An isoleucine on the side of a helix marked the spot where both chains of an antibody Fv converged on their target, a HEPN domain-containing protein from Liquorilactobacillus satsumensis. All structures and binding outcomes here were computational predictions, not measurements.

Target: MEEKNYYLERAGIYRDGAQNAIELAAAGNLYTATLIFTSIKKASASELKKNTTNKAYHELLLKISESVEDKQELLNELGNIRQSCRNFIATFNKG

Starting Fv: VH: EVQLVESGGGLVQPGGSLRLSCAASGFTFSSSMMVWVRQAPGKGLEWVAFINSSGSSTYYADTMKGRFTISRDNSKNTLYLQMNSLRAEDTAVYYCTRDFLDEKTFGVWGQGTLVTVSS VL: DIQMTQSPSSLSASVGDRVTITCSASSSVNILYWYQQKPGKSPKPWIYRASKLVSGVPSRFSGSGSGTDFTLTISSLQPEDFATYYCQHLDIFFWTFGQGTKVEIK

Predicted starting complex, target first:
Amino acid sequence: MEEKNYYLERAGIYRDGAQNAIELAAAGNLYTATLIFTSIKKASASELKKNTTNKAYHELLLKISESVEDKQELLNELGNIRQSCRNFIATFNKG
Amino acid sequence: EVQLVESGGGLVQPGGSLRLSCAASGFTFSSSMMVWVRQAPGKGLEWVAFINSSGSSTYYADTMKGRFTISRDNSKNTLYLQMNSLRAEDTAVYYCTRDFLDEKTFGVWGQGTLVTVSS
Amino acid sequence: DIQMTQSPSSLSASVGDRVTITCSASSSVNILYWYQQKPGKSPKPWIYRASKLVSGVPSRFSGSGSGTDFTLTISSLQPEDFATYYCQHLDIFFWTFGQGTKVEIK
Repeated sequence: MEEKNYYLERAGIYRDGAQNAIELAAAGNLYTATLIFTSIKKASASELKKNTTNKAYHELLLKISESVEDKQELLNELGNIRQSCRNFIATFNKG
Repeated sequence: EVQLVESGGGLVQPGGSLRLSCAASGFTFSSSMMVWVRQAPGKGLEWVAFINSSGSSTYYADTMKGRFTISRDNSKNTLYLQMNSLRAEDTAVYYCTRDFLDEKTFGVWGQGTLVTVSS
Repeated sequence: DIQMTQSPSSLSASVGDRVTITCSASSSVNILYWYQQKPGKSPKPWIYRASKLVSGVPSRFSGSGSGTDFTLTISSLQPEDFATYYCQHLDIFFWTFGQGTKVEIK
């Protein structure tokens, strides 16, 4: 129960972080949006060090941690993170 | 000048309720993520709750879940904390602050508002 | 949940002393901040991202560390540095504070 909820909760946190950064960037606050993006990447990289047994979650963390920090690609990378989190949550709930 | 002013603290009996307010000025409140942090007398700092800029996402420390509700009104530049089922251990100074520090603006904290839960 | 443990809990030092405060985490830290708090006052951000001084913080302060172990160092303690210092972990939305280190005059 708690371990299953852990992956869903974390994926939701990463999704919500990406969404928050997208909203801030759209409102013209690129500096804060970039800080959130960096925080998301660092959190995923730190979590990878914990060795998860869930392969799909591990791959989600890898995708997030390897996202490119580029000002011109910020919204695209955040959108990709958000969608990857949504896909994980949808697949996890089915299975 | 960035300012955060907490209000609404006071003396309340155990089991009671209280609503705190945090009035913000000098920055774009609607683009800021906000938190509440508390400090019991003579004790350390404890994170209470987070709310994102739109108010669509909220997160709480485990000890506050189900009892406290963070909210905001961006049209009034005001952050709120609704506290229910108060206990003696909720006695603290409550601060509001922004979640991220900007290099050009310091993370200003309010001066706090004291909540005392006592018979 | 991550735990942040500061050491020492308190210390007494003389003006001019070198002071080192540590912050140890139960798992790898994402982003780390330091705060200074004087009695009766609100906390002030002091060091962000482990090693960067907030504007206006004297250069005698420094921060270092990565992974699970972080330090705040005062190279030559001044009278205005007597305060309680907190480390704080940030995990996207979640804040976790250390219990604080009180620096007192000897």

Numbering runs sequentially along each chain. Antibody residues are marked heavy or light, and all others belong to the target. Each mutant was built on the running best and compared with it.

## Mutant 1: light 28

Light Ser28Tyr, in CDR-L1, was favored by the calculation and became the running best. The serine had hydrogen-bonded to Ser46 through its backbone, whereas the tyrosine packed against Ser46 and Lys49. Its ring probably helped by covering the lysine's long aliphatic stem.

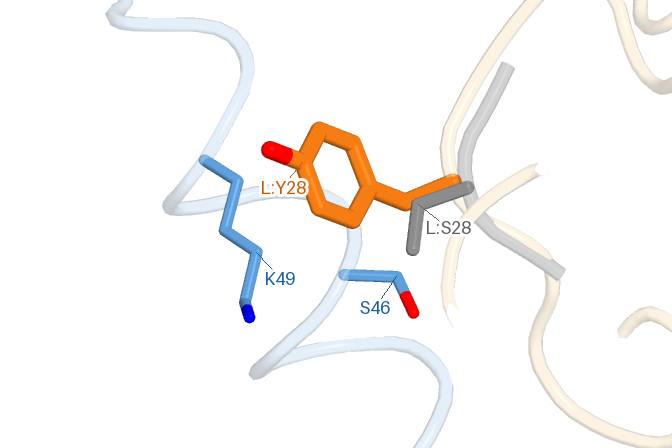
Light Ser28Tyr beside Ser46 and Lys49, with the old side chain gray, the new one orange and target residues blue. These views use one predicted model apiece and draw its polar contacts as dashes; the text follows the consensus of the predictions, so the two can differ.

## Mutant 2: light 28 and 93

Light Tyr28Gln with light Phe93Trp was predicted to be harmful. The glutamine still reached Ser46 and Lys49. In CDR-L3, however, the phenylalanine had covered Ile13, Asp16, Gly17 and Asn20, and the tryptophan kept only Gly17. The larger ring may have fitted poorly, though neither swap was tested alone.

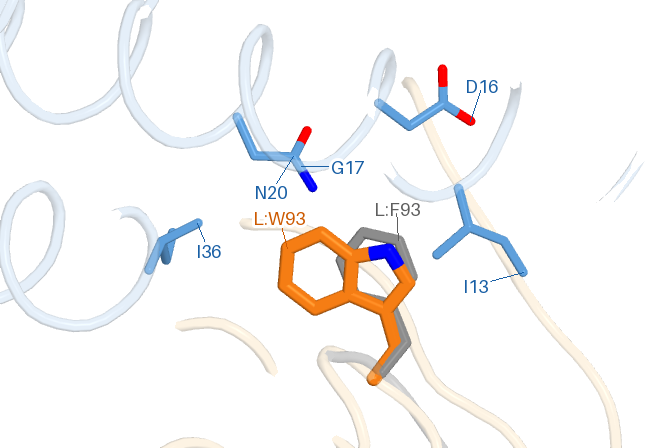
Light Phe93Trp with Ile13, Asp16, Gly17 and Asn20.

## Mutant 3: heavy 33

The calculation strongly disfavored heavy Met33Tyr, in CDR-H1. The tyrosine retained methionine's contact with Ile36, reached Leu24 and hydrogen-bonded to Asn20, while heavy Ser54 lost its bond to Glu23. Despite the added contacts, a rigid ring may have crowded a space that suited a flexible chain.

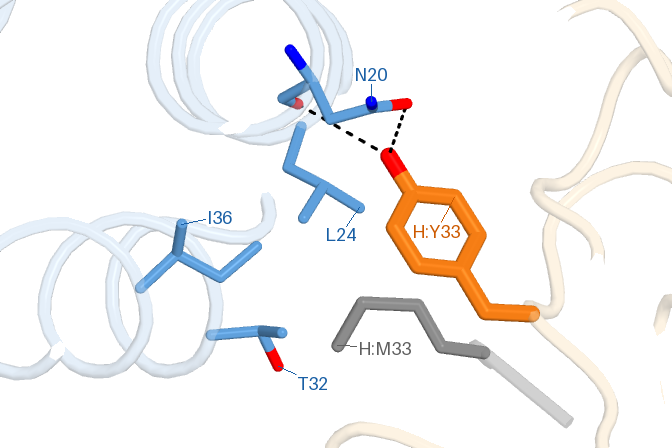
Heavy Met33Tyr with Asn20, Leu24 and Ile36.

## Mutant 4: heavy 59 and 100, light 91

Together, heavy Tyr59Glu, heavy Phe100Trp and light Asp91Ser were predicted to be very damaging. No reliable binding arrangement emerged. The original residues had supplied, respectively, contacts with Ile13 and Asp16, packing on Leu35, Ile36 and Ser39, and a salt bridge to Arg10, so the cause could not be narrowed down.

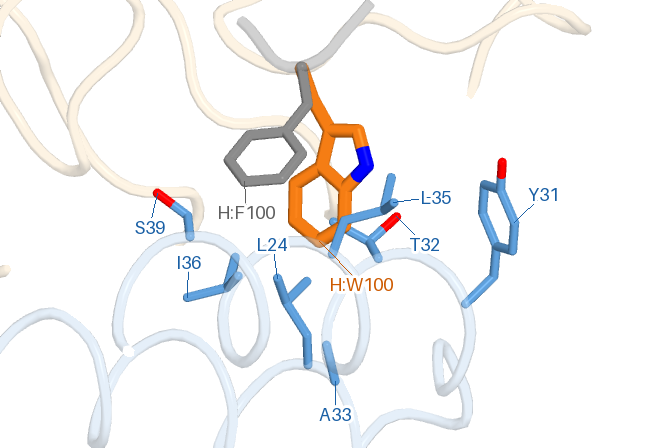
Heavy Phe100Trp, overlaid on the earlier pose, near Leu35, Ile36 and Ser39.

## Mutant 5: heavy 53, light 27 and 31

Heavy Ser53Tyr, light Ser27Tyr and light Ile31Val were jointly disfavored by the calculation. The heavy tyrosine reached Asn20, Glu23 and Leu24, and the light one lay against Lys50. The shorter valine kept Lys42 but lost Ser39, and hydrogen bonds from heavy Ser54 to Glu23 and light Asn30 to Ser46 disappeared. The new contacts apparently did not compensate.

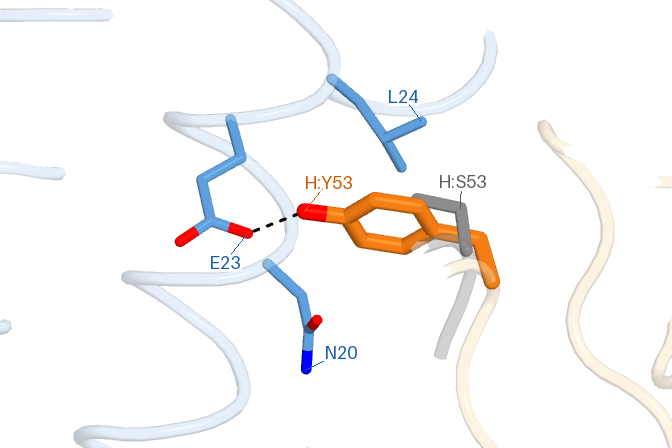
Heavy Ser53Tyr with Asn20, Glu23 and Leu24.

## Mutant 6: heavy 56

Heavy Ser56Asn, in CDR-H2, was predicted to be harmless but no improvement, so the serine stayed. Both small polar side chains merely grazed Glu23.

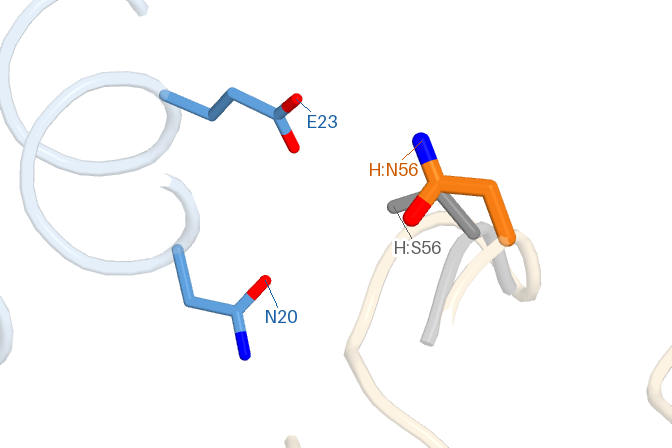
Heavy Ser56Asn near Asn20 and Glu23.

## Mutant 7: light 90 and 93

Pairing light Leu90Glu with light Phe93Leu was predicted to be very harmful. The antibody was modelled in a different pose. The glutamate lost leucine's marginal contact with Ser39, and light Leu93 kept only Ile13. Placing a charge at a formerly hydrophobic position may have unsettled CDR-L3.

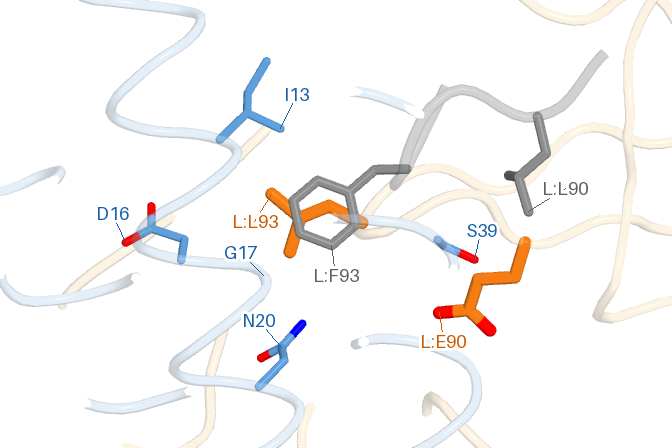
Light Phe93Leu and Leu90Glu with Ile13, Asn20 and Ser39.

## Mutant 8: heavy 50 and 53

Heavy Phe50Asn plus heavy Ser53Glu was strongly disfavored by the calculation. The asparagine lost the ring's faint contact with Asn20, the glutamate packed on Leu24, and heavy Ser54 let go of Glu23. Repulsion from Glu23 or weakened support for CDR-H2 could have been responsible.

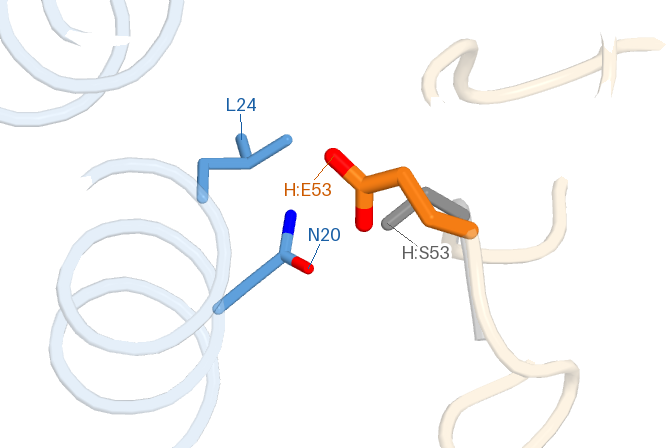
Heavy Ser53Glu beside Asn20 and Leu24.

## Mutant 9: light 31

On its own, light Ile31Thr was predicted to be damaging. Isoleucine had rested on Ser39 and Lys42, but the smaller, polar threonine made no lasting contact. Light Tyr28 and light Asn30 also lost their hold on Ser46, suggesting that the isoleucine helped seat CDR-L1.

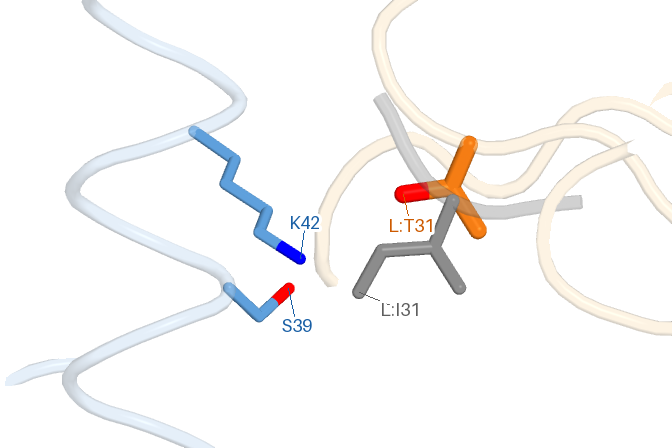
Light Ile31Thr with Ser39 and Lys42.

## Mutant 10: heavy 102, light 93

Heavy Asp102Asn with light Phe93Met was predicted to be advantageous, and both swaps entered the running best. In CDR-H3, the asparagine gave up a hydrogen bond to Tyr31 but packed on both Tyr31 and Leu35, where a neutral group plausibly sat more comfortably. The methionine touched only Ile13, while heavy Asn52 and heavy Ser56 gained bonds to Glu23. The credit could not be divided between the swaps.

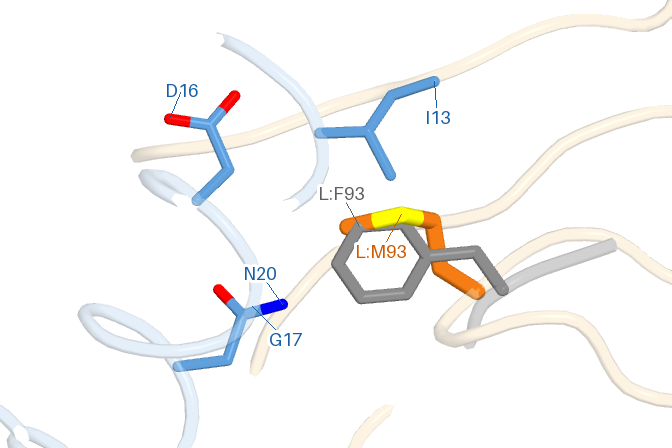
Light Phe93Met with Ile13, Asp16, Gly17 and Asn20.

## Mutant 11: heavy 100 and 104, light 28

The calculation favored heavy Phe100Tyr, heavy Lys104Asn and light Tyr28Ser together, making this the running best. Where the phenylalanine had by now touched only Leu35, the tyrosine packed on Thr32, Leu35, Ile36 and Ser39 and hydrogen-bonded to Ser39. Light Asn30 also bonded to Ser39. These gains may have outweighed looser contacts at the other swapped positions, with Tyr31 and Ser46, and the loss of light Asp91's salt bridge to Arg10.

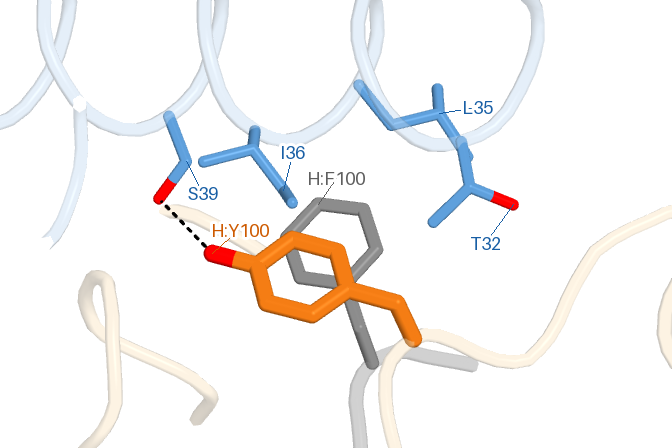
Heavy Phe100Tyr with Thr32, Leu35, Ile36 and Ser39.

## Mutant 12: light 91 and 94

Light Asp91Tyr combined with light Phe94Asp was predicted to be severely damaging. The complex could not be modelled with confidence. Light Asp91 had been only loosely engaged, but light Phe94 had packed on Ile13, a hydrophobic partner unlikely to suit a carboxylate.

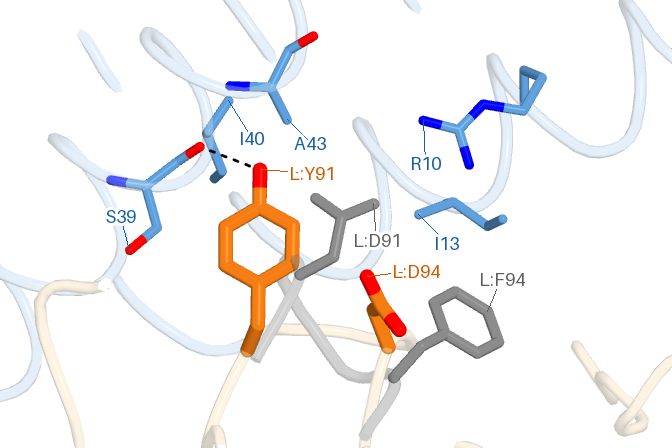
Light Asp91Tyr and Phe94Asp near Arg10, Ile13 and Ala43.

## Mutant 13: heavy 103 and 104

Heavy Glu103Asp and heavy Asn104Pro were, as a pair, strongly disfavored by the calculation. The glutamate had packed against Tyr31 and hydrogen-bonded to it, but neither new residue held the target. Heavy Tyr100 also lost packing on Ser39. Shorter reach or proline's backbone constraint may have disrupted CDR-H3.

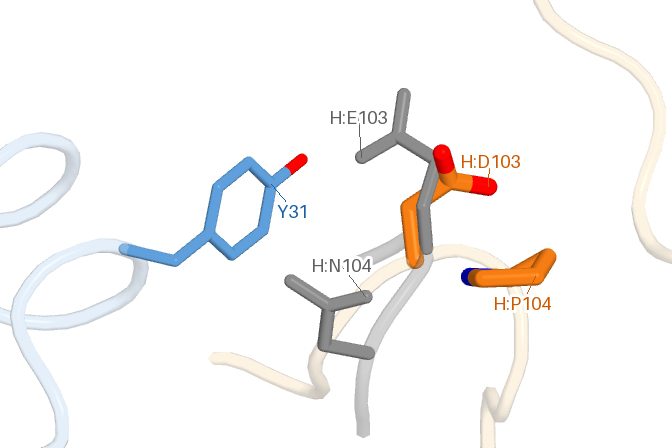
Heavy Glu103Asp and Asn104Pro beside Tyr31.

## Mutant 14: heavy 50, light 31

Heavy Phe50Thr with light Ile31Leu was predicted to be highly damaging. The pose shifted: the threonine made no stable contact, the leucine met Leu35 instead of Ser39, and heavy Met33 left Leu24 and Ile36. Both mutants lacking heavy Phe50 fared badly, hinting at a structural role, although each carried another swap.

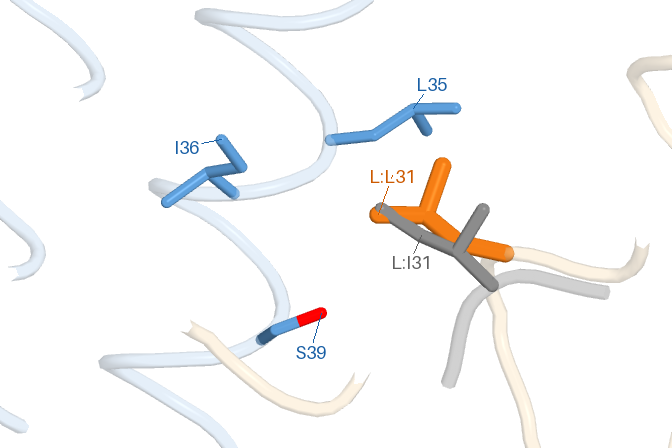
Light Ile31Leu near Leu35, Ile36 and Ser39, with the old binder overlaid on the new pose.

## Mutant 15: heavy 100 and 104

The calculation strongly disfavored heavy Tyr100Glu with heavy Asn104Asp. Of the tyrosine's contacts, the glutamate retained just a brush with Thr32, and the aspartate drifted off Tyr31. Heavy Asn102 lost Thr32 and Leu35. Acidic groups were probably a poor match for this uncharged, largely hydrophobic patch.

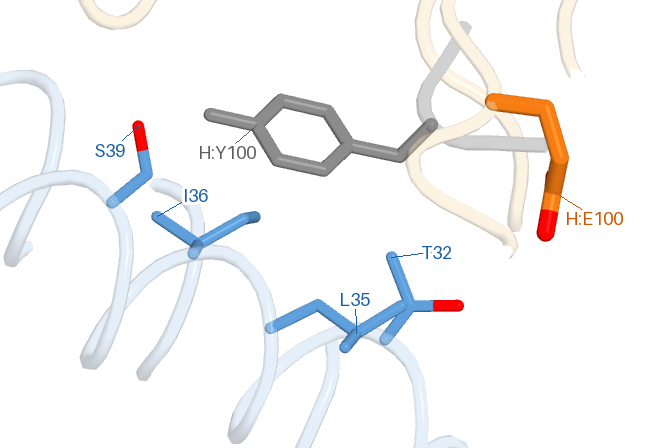
Heavy Tyr100Glu with Thr32, Leu35, Ile36 and Ser39.

## Mutant 16: heavy 54, light 91 and 92

Heavy Ser54Tyr, light Asp91Trp and light Ile92Tyr were predicted to be very harmful in combination. No dependable pose was found. The serine had bonded to Glu23, and the isoleucine had nestled among Ile13, Tyr14, Ile40 and Ala43. The large rings may simply have lacked room.

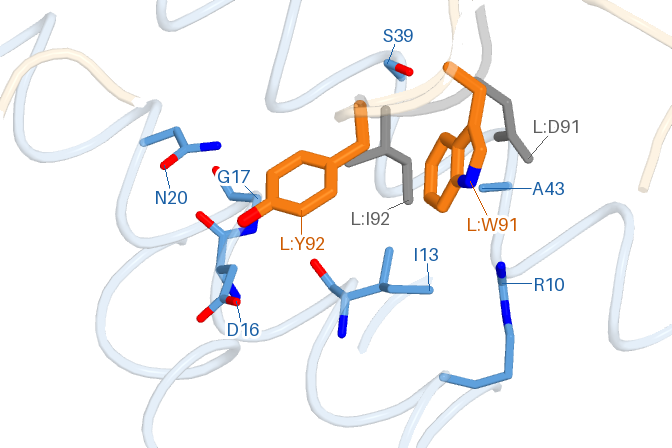
Light Ile92Tyr and Asp91Trp, overlaid on the earlier pose, near Arg10, Ile13 and Ala43.

## Mutant 17: heavy 52 and 56

Heavy Asn52Ile plus heavy Ser56Tyr was strongly disfavored by the calculation. Their hydrogen bonds to Asn20 and Glu23 gave way to packing on Asp16 and Arg15, respectively, as the pose moved and heavy Met33 left Leu24 and Ile36. The small polar residues had probably helped keep CDR-H2 in register.

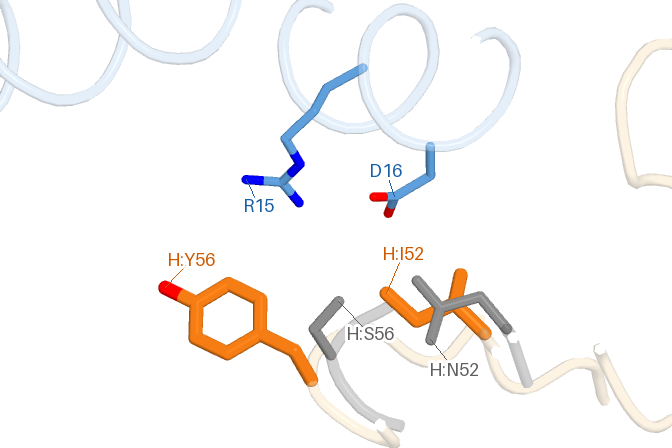
Heavy Asn52Ile and Ser56Tyr near Arg15 and Asp16, with the old binder overlaid on the new pose.

## Mutant 18: heavy 100, light 91

Heavy Tyr100Asp with light Asp91Gln was predicted to be severely harmful. With no trustworthy pose, the new contacts were unknown. Light Asp91 had only skimmed the target, so replacing the ring on Leu35 and Ile36 with a short acid seemed the likelier cause.

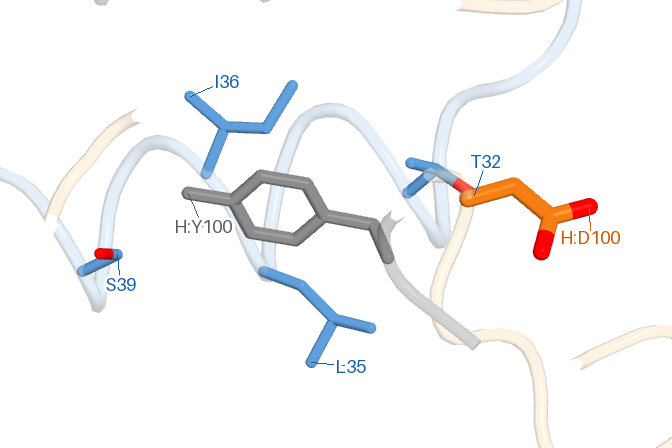
Heavy Tyr100Asp, overlaid on the earlier pose, near Thr32, Leu35, Ile36 and Ser39.

## What the predictions favored

Mutant 11 was the overall best, strongly favored over the start and with a confidently modelled interface. It carried heavy Phe100Tyr, heavy Asp102Asn, heavy Lys104Asn and light Phe93Met, with light 28 back at serine.

Final Fv: VH: EVQLVESGGGLVQPGGSLRLSCAASGFTFSSSMMVWVRQAPGKGLEWVAFINSSGSSTYYADTMKGRFTISRDNSKNTLYLQMNSLRAEDTAVYYCTRDYLNENTFGVWGQGTLVTVSS VL: DIQMTQSPSSLSASVGDRVTITCSASSSVNILYWYQQKPGKSPKPWIYRASKLVSGVPSRFSGSGSGTDFTLTISSLQPEDFATYYCQHLDIMFWTFGQGTKVEIK

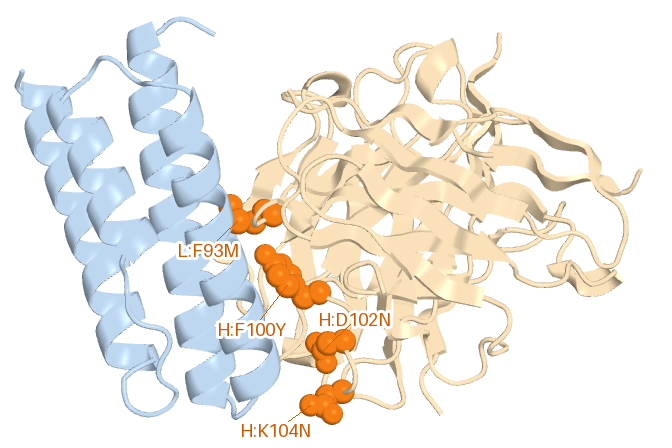
The final complex, with the target pale blue, the binder pale orange and side chains that differ from the start as orange spheres.

The predictions favored hydrophobic cover with small polar partners alongside. Heavy Tyr100 covered Leu35 and Ile36 while bonding to Ser39, and flexible heavy Met33 met Leu24 and Ile36. Ile13 took nonpolar packing from light Ile92, light Met93, light Phe94 and heavy Tyr59, which also bonded to Asp16. Hydrogen bonds came from heavy Asn52 to Asn20, heavy Ser54 and heavy Ser56 to Glu23, heavy Asn102 to Thr32, heavy Glu103 to Tyr31, and light Asn30 to Ser39.

The calculation argued against tyrosine at heavy 33 and threonine at light 31. Less certainly, because the swaps came in groups, it advised avoiding acids at heavy 100 or light 94, loss of heavy Phe50, proline at heavy 104, and added bulky rings in CDR-H2 or CDR-L3.